Biochemist: The target is an HTH merR-type domain-containing protein from Actinomycetes: MAGTRSGRTYSIKEVAALVGLPASTLRYYEDVSVIPAIARDPSSGHRIYQEDDLELLTWVSCLSASGMSIADMREYVRSGLGGERDISEFITLLEQQDERLREEAQILELRREFLRTKVSYWRAIRGGDTQEAERLDAAARALAERLKAWS

The starting minibinder is: LEFLKDYLDNNDFDEFYYYAVQVYEIYVEPDGVSDDPDSEPYKVLAELYHLMDEFHEKTGISIMAEVQ

Structural biologist: All structures and binding changes here are computed predictions, not laboratory measurements.

Biochemist: Is the binder predicted to bind any differently with the mutations Y24L, H50F and M64H?

Structural biologist: Yes, far more weakly, by prediction. Originally, binder His50 rests against target Tyr28, Met64 against target Thr25, and Tyr24 grazes target Pro22. The candidate cannot be placed reliably, so its contacts are unknown and no single mutation can be blamed. The starting design remains the parent sequence.

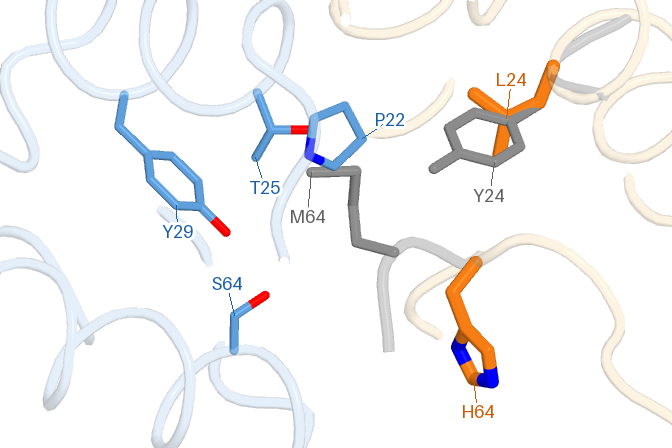
M64H and Y24L on the parent's pose near target Pro22 and Thr25, with old side chains gray, new ones orange and target residues blue. Dashes in these pictures mark polar contacts in a single prediction; the discussion ignores those that don't recur across predictions.

Biochemist: How do A46S and H56Q alter recognition of the target?

Structural biologist: Predicted recognition is essentially unchanged, so neither is kept. Like the histidine before it, binder Gln56 hydrogen-bonds to the backbone of target Gly67 and lies against target Ser69, suggesting that either polar side chain can serve. Binder Ser46 just brushes target Tyr28, where alanine has no lasting contact.

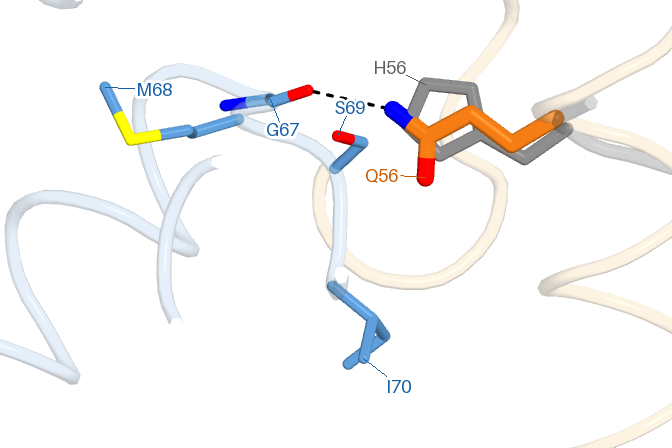
H56Q beside target Gly67 and Ser69.

Biochemist: Relative to the parent sequence, would Y24W with Y49M be expected to raise or lower binding?

Structural biologist: It is predicted to lower it. The parent's Tyr49 hydrogen-bonds to target Ser24 and Thr25 and packs against both, as well as target Tyr28. Methionine lacks the ring and hydroxyl, which may explain why no dependable pose emerges, though the bulkier binder Trp24 could also contribute.

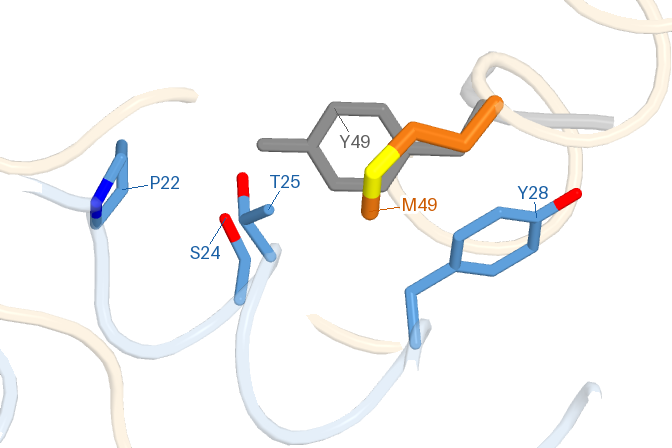
Y49M among target Ser24, Thr25 and Tyr28.

Biochemist: Would A65E and Q68S make any difference to modelled binding?

Structural biologist: Yes, it is predicted to be much weaker, with no clear placement. In the parent, binder Ala65 meets the target's own Ala65, while binder Gln68 touches target Leu21 and hydrogen-bonds to target Thr25. Glutamate puts charge into a small nonpolar contact, and serine may be too short to reach glutamine's partners.

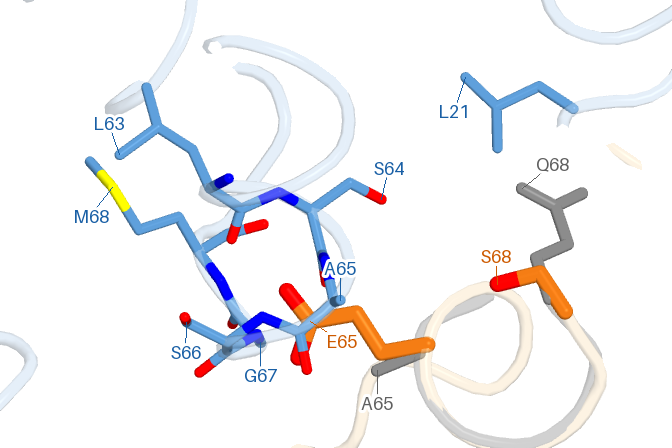
Q68S and A65E laid onto the parent's pose, near target Leu21 and Ala65.

Biochemist: What do Y42N, H50L and Q68M do to recognition?

Structural biologist: It worsens sharply in the prediction. This candidate removes the binder rings lying against target Arg27 and Tyr28, along with the amide that bonds to target Thr25. Any of these losses could matter, and the new pose is too uncertain to separate them.

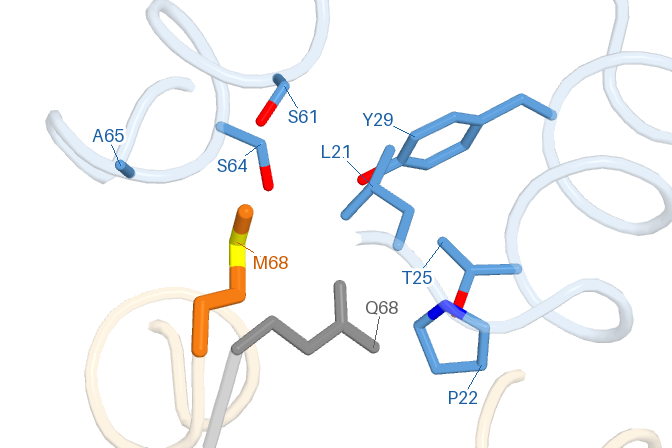
Q68M near target Leu21, Pro22 and Thr25.

Biochemist: Are Y49E, H50Y and A65G predicted to strengthen or weaken binding?

Structural biologist: They are expected to weaken it greatly, leaving no trustworthy pose. Binder Tyr49 and His50 both lean on target Tyr28 in the parent, so that patch changes considerably. Glycine also gives up the methyl group touching target Ala65 and may loosen the binder's fourth helix.

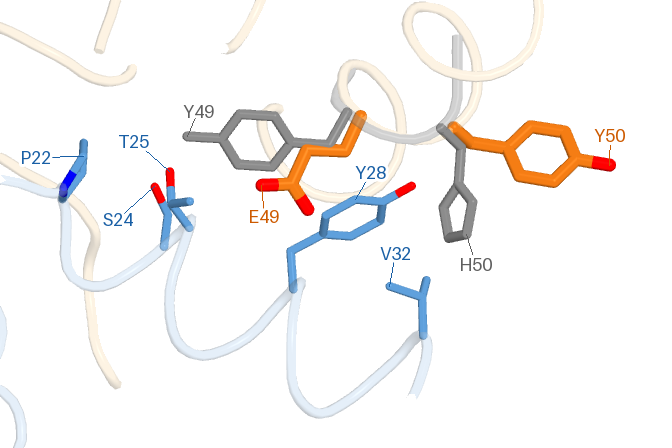
Y49E and H50Y laid onto the parent's pose, by target Ser24, Thr25 and Tyr28.

Biochemist: Would a candidate with V28S, Y49N and S62H be expected to bind differently?

Structural biologist: Yes, more weakly, according to the prediction, and its position is unresolved. The parent's Val28 sits against target Pro22, and its Ser62 against target Gly67. Serine offers less nonpolar surface than valine, histidine needs more room than serine, and asparagine probably cannot match the reach of binder Tyr49.

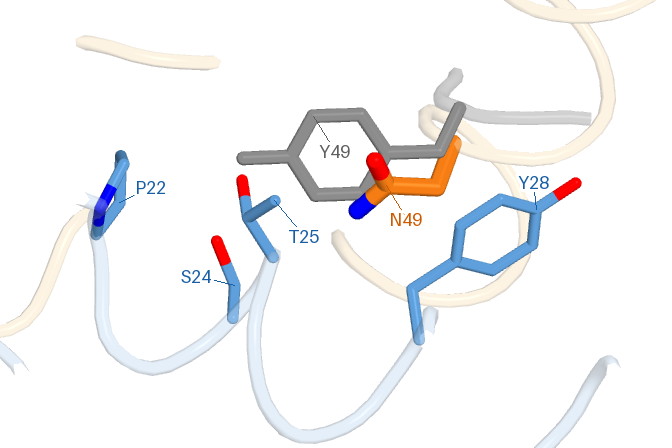
Y49N facing target Ser24, Thr25 and Tyr28.

Biochemist: How does recognition respond to V28A and D35Y?

Structural biologist: Modelled recognition becomes far worse, without a settled pose. Asp35, in a loop of the parent, forms salt bridges with target Arg27 and Arg47, which neutral tyrosine cannot do. Losing that charge is a plausible cause, but trimming binder Val28 may also cost packing against target Pro22.

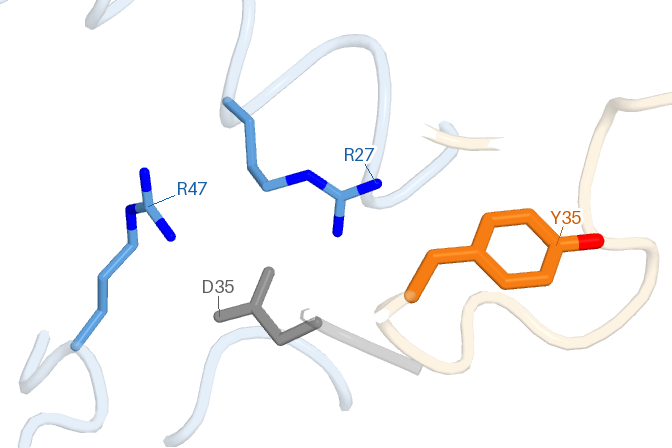
D35Y beside target Arg27 and Arg47.

Biochemist: Is Y49F with S62H expected to raise or lower binding?

Structural biologist: Lower it, and by a lot, the prediction says. Phenylalanine keeps the ring but lacks the hydroxyl for hydrogen bonding to target Ser24 and Thr25. That hints that the hydroxyl matters, yet binder His62 might instead crowd target Gly67, and there is no reliable pose to decide between them.

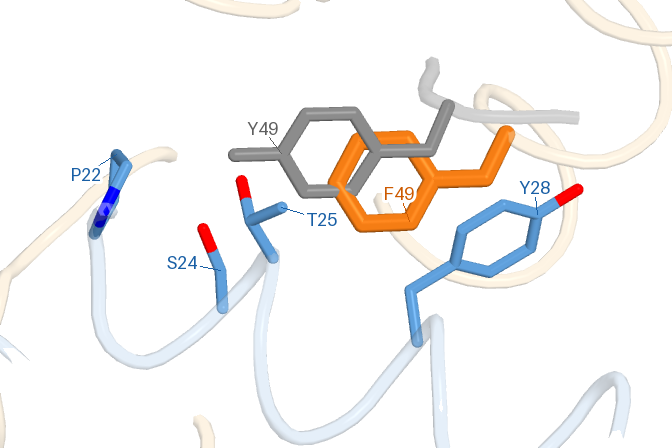
Y49F next to target Ser24, Thr25 and Tyr28.

Biochemist: Would D6E and E29S leave predicted binding any different from the parent's?

Structural biologist: No, computed binding is about the same. Neither binder position has a consistent target contact before or after, which probably explains the tolerance. The parent sequence stays.

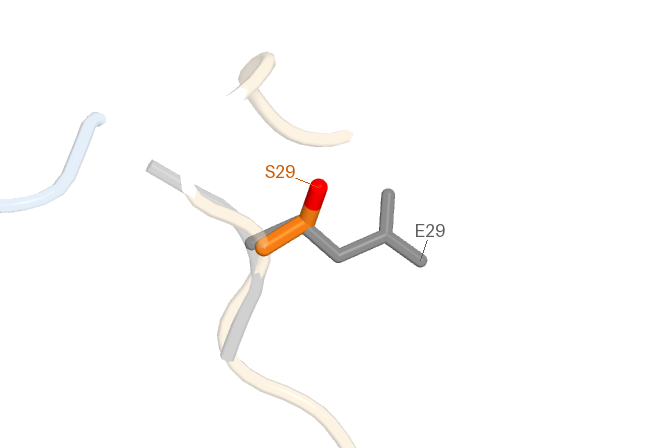
E29S, with no target residue close enough to draw.

Biochemist: How do Y49S and D53R affect recognition?

Structural biologist: It is predicted to deteriorate badly, and the new contacts cannot be read. Serine at binder position 49 keeps a hydroxyl but loses the ring that holds it out toward the target. Binder Asp53 lies against target Ile70 in the parent, and a longer, oppositely charged arginine may fit poorly there.

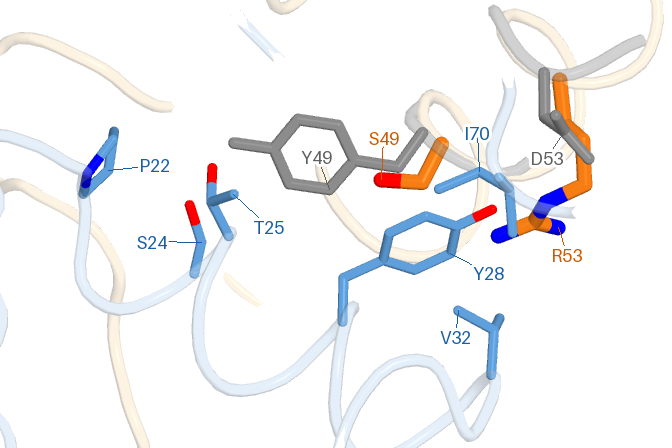
Y49S and D53R laid onto the parent's pose, near target Ser24, Tyr28 and Ile70.

Biochemist: Is binding expected to rise or fall with Y24H, H50P and M64E?

Structural biologist: The prediction is a steep fall, with no credible placement. Proline removes the histidine that meets target Tyr28 and probably disrupts the binder's third helix. Glutamate brings charge where methionine packs against target Thr25. The parent's Tyr24 only skims target Pro22, though its replacement could matter too.

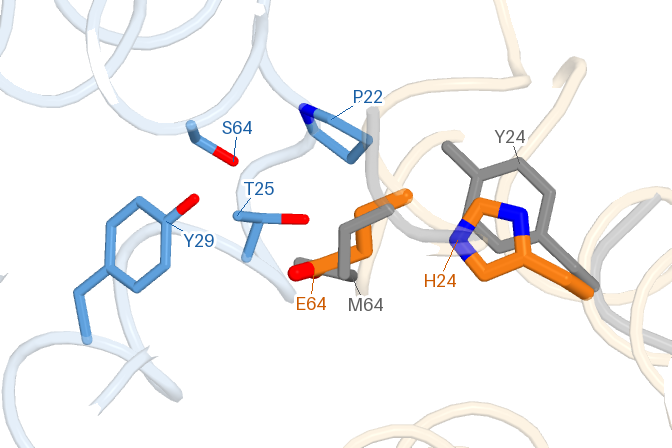
M64E and Y24H laid onto the parent's pose, near target Pro22, Thr25 and Tyr29.

Biochemist: Would Y49W and S62I change how tightly it is predicted to bind?

Structural biologist: Yes, modelled binding is far weaker and the pose uncertain. Tryptophan is aromatic but probably cannot reproduce tyrosine's bonds to target Ser24 and Thr25, while branched isoleucine may be awkward against target Gly67. The parent is still the starting sequence.

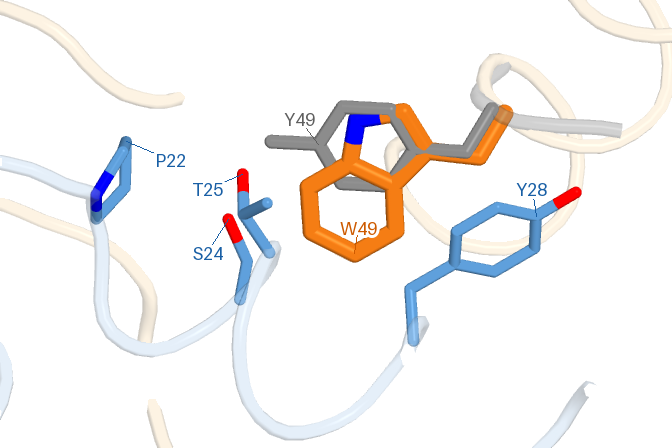
Y49W laid onto the parent's pose, among target Ser24, Thr25 and Tyr28.

Biochemist: How do P37D, A46S and E66L alter the way the binder recognises the target?

Structural biologist: Predicted recognition improves greatly, and this candidate becomes the parent sequence. Binder Pro37 has no stable contact, whereas Asp37 forms salt bridges with target Arg27, Arg40 and Arg47, despite the like charge of target Asp31 nearby. Binder Ser46 only grazes target Tyr28 and Asp31, and binder position 66 still has no regular partner.

Elsewhere, the binder's own Asp31 now pairs with target Arg27, its Val33 meets target Lys13, and its Asp35 meets target Ile12. Binder Tyr49 loses its hold on target Thr25, and binder Gln68 leaves target Leu21. An added carboxylate among arginines is the likeliest explanation for the gain, although no candidate isolates it.

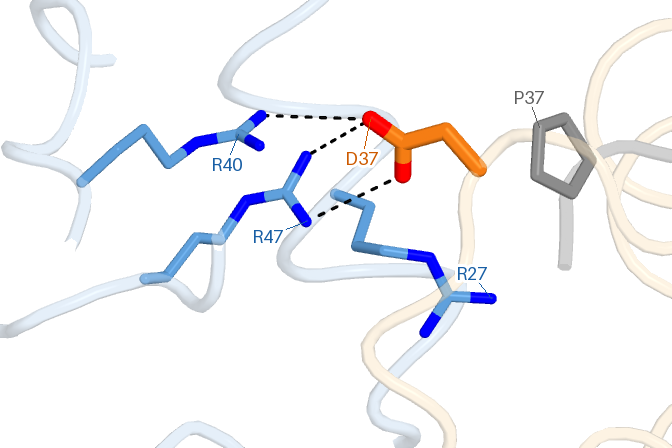
P37D with target Arg27, Arg40 and Arg47.

Biochemist: Against this new parent, are G32D, V33D and L45M predicted to raise or lower binding?

Structural biologist: Neither, in the prediction, so they are not carried forward. Binder Asp33 replaces valine's packing against target Lys13 with a salt bridge, Asp32 brushes target Ala23 and Arg27, and Met45 rests on target Ser24 as leucine does. Binder Tyr49 regains target Thr25, but binder Asp31 loses its bridge to target Arg27 and binder Gln68 its packing against target Thr25. These exchanges may cancel out.

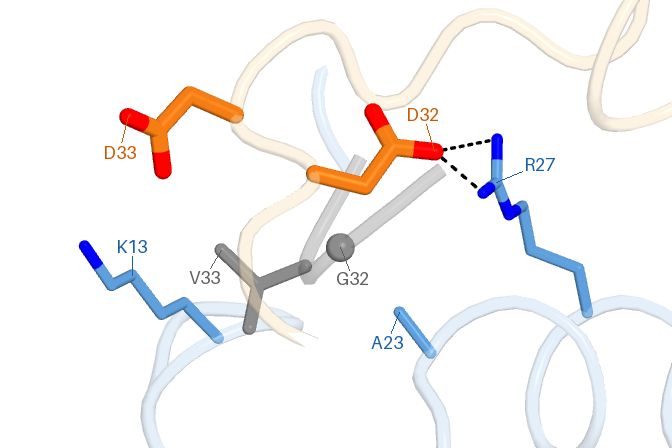
V33D and G32D near target Lys13, Ala23 and Arg27, with the parent laid onto the new pose.

Biochemist: Would Y18K and P30L be expected to leave it binding any differently?

Structural biologist: Yes, more strongly, by prediction, and both are kept. Neither binder position steadily touches the target before or after. Binder Tyr49 recovers its hydrogen bond to target Thr25, but so does the previous candidate's without any net benefit, so the contacts do not really explain the gain.

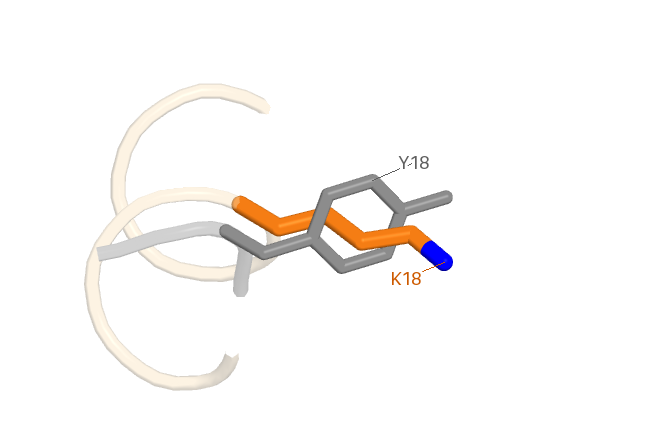
Y18K, with no target residue near enough to show.

Biochemist: Which sequence comes out best overall?

Structural biologist: That candidate, carrying Y18K, P30L, P37D, A46S and E66L. It has a confidently modelled interface and is predicted to bind far better than the start: LEFLKDYLDNNDFDEFYKYAVQVYEIYVELDGVSDDDDSEPYKVLSELYHLMDEFHEKTGISIMALVQ

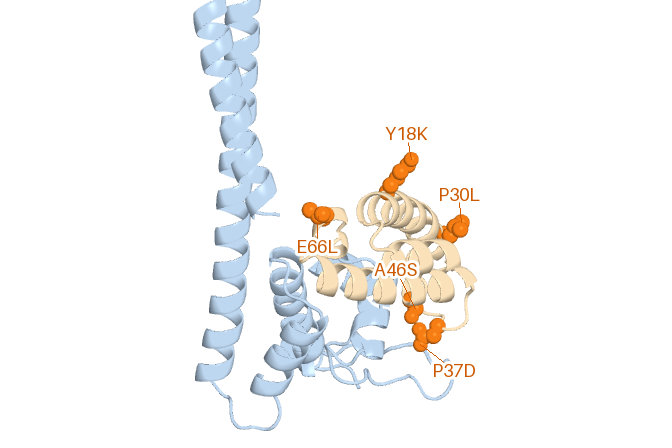
The final complex, with the target pale blue, the binder pale orange and side chains that differ from the start as orange spheres.

Biochemist: So what does this target want from a binder?

Structural biologist: The predictions favor an acidic binder loop, with Asp35 and Asp37, supported by nearby Asp31, facing the cluster of target Arg27, Arg40 and Arg47. They also favor binder Tyr49, offering a ring and hydroxyl to target Ser24, Thr25 and Tyr28. Every candidate replacing it fares worse, though always alongside other mutations.

Around these, the favored binder keeps nonpolar Val28 and Met64, small Ala65, rings at Tyr42 and His50, Asp53 against target Ile70, and Gln68 bonding to target Thr25. Histidine or glutamine at binder position 56 can reach the backbone of target Gly67. The predictions argue against removing the loop's charge, putting proline in the third helix, or adding charge at binder positions 64 and 65, with the caution that each lesson is inferred from combined mutations.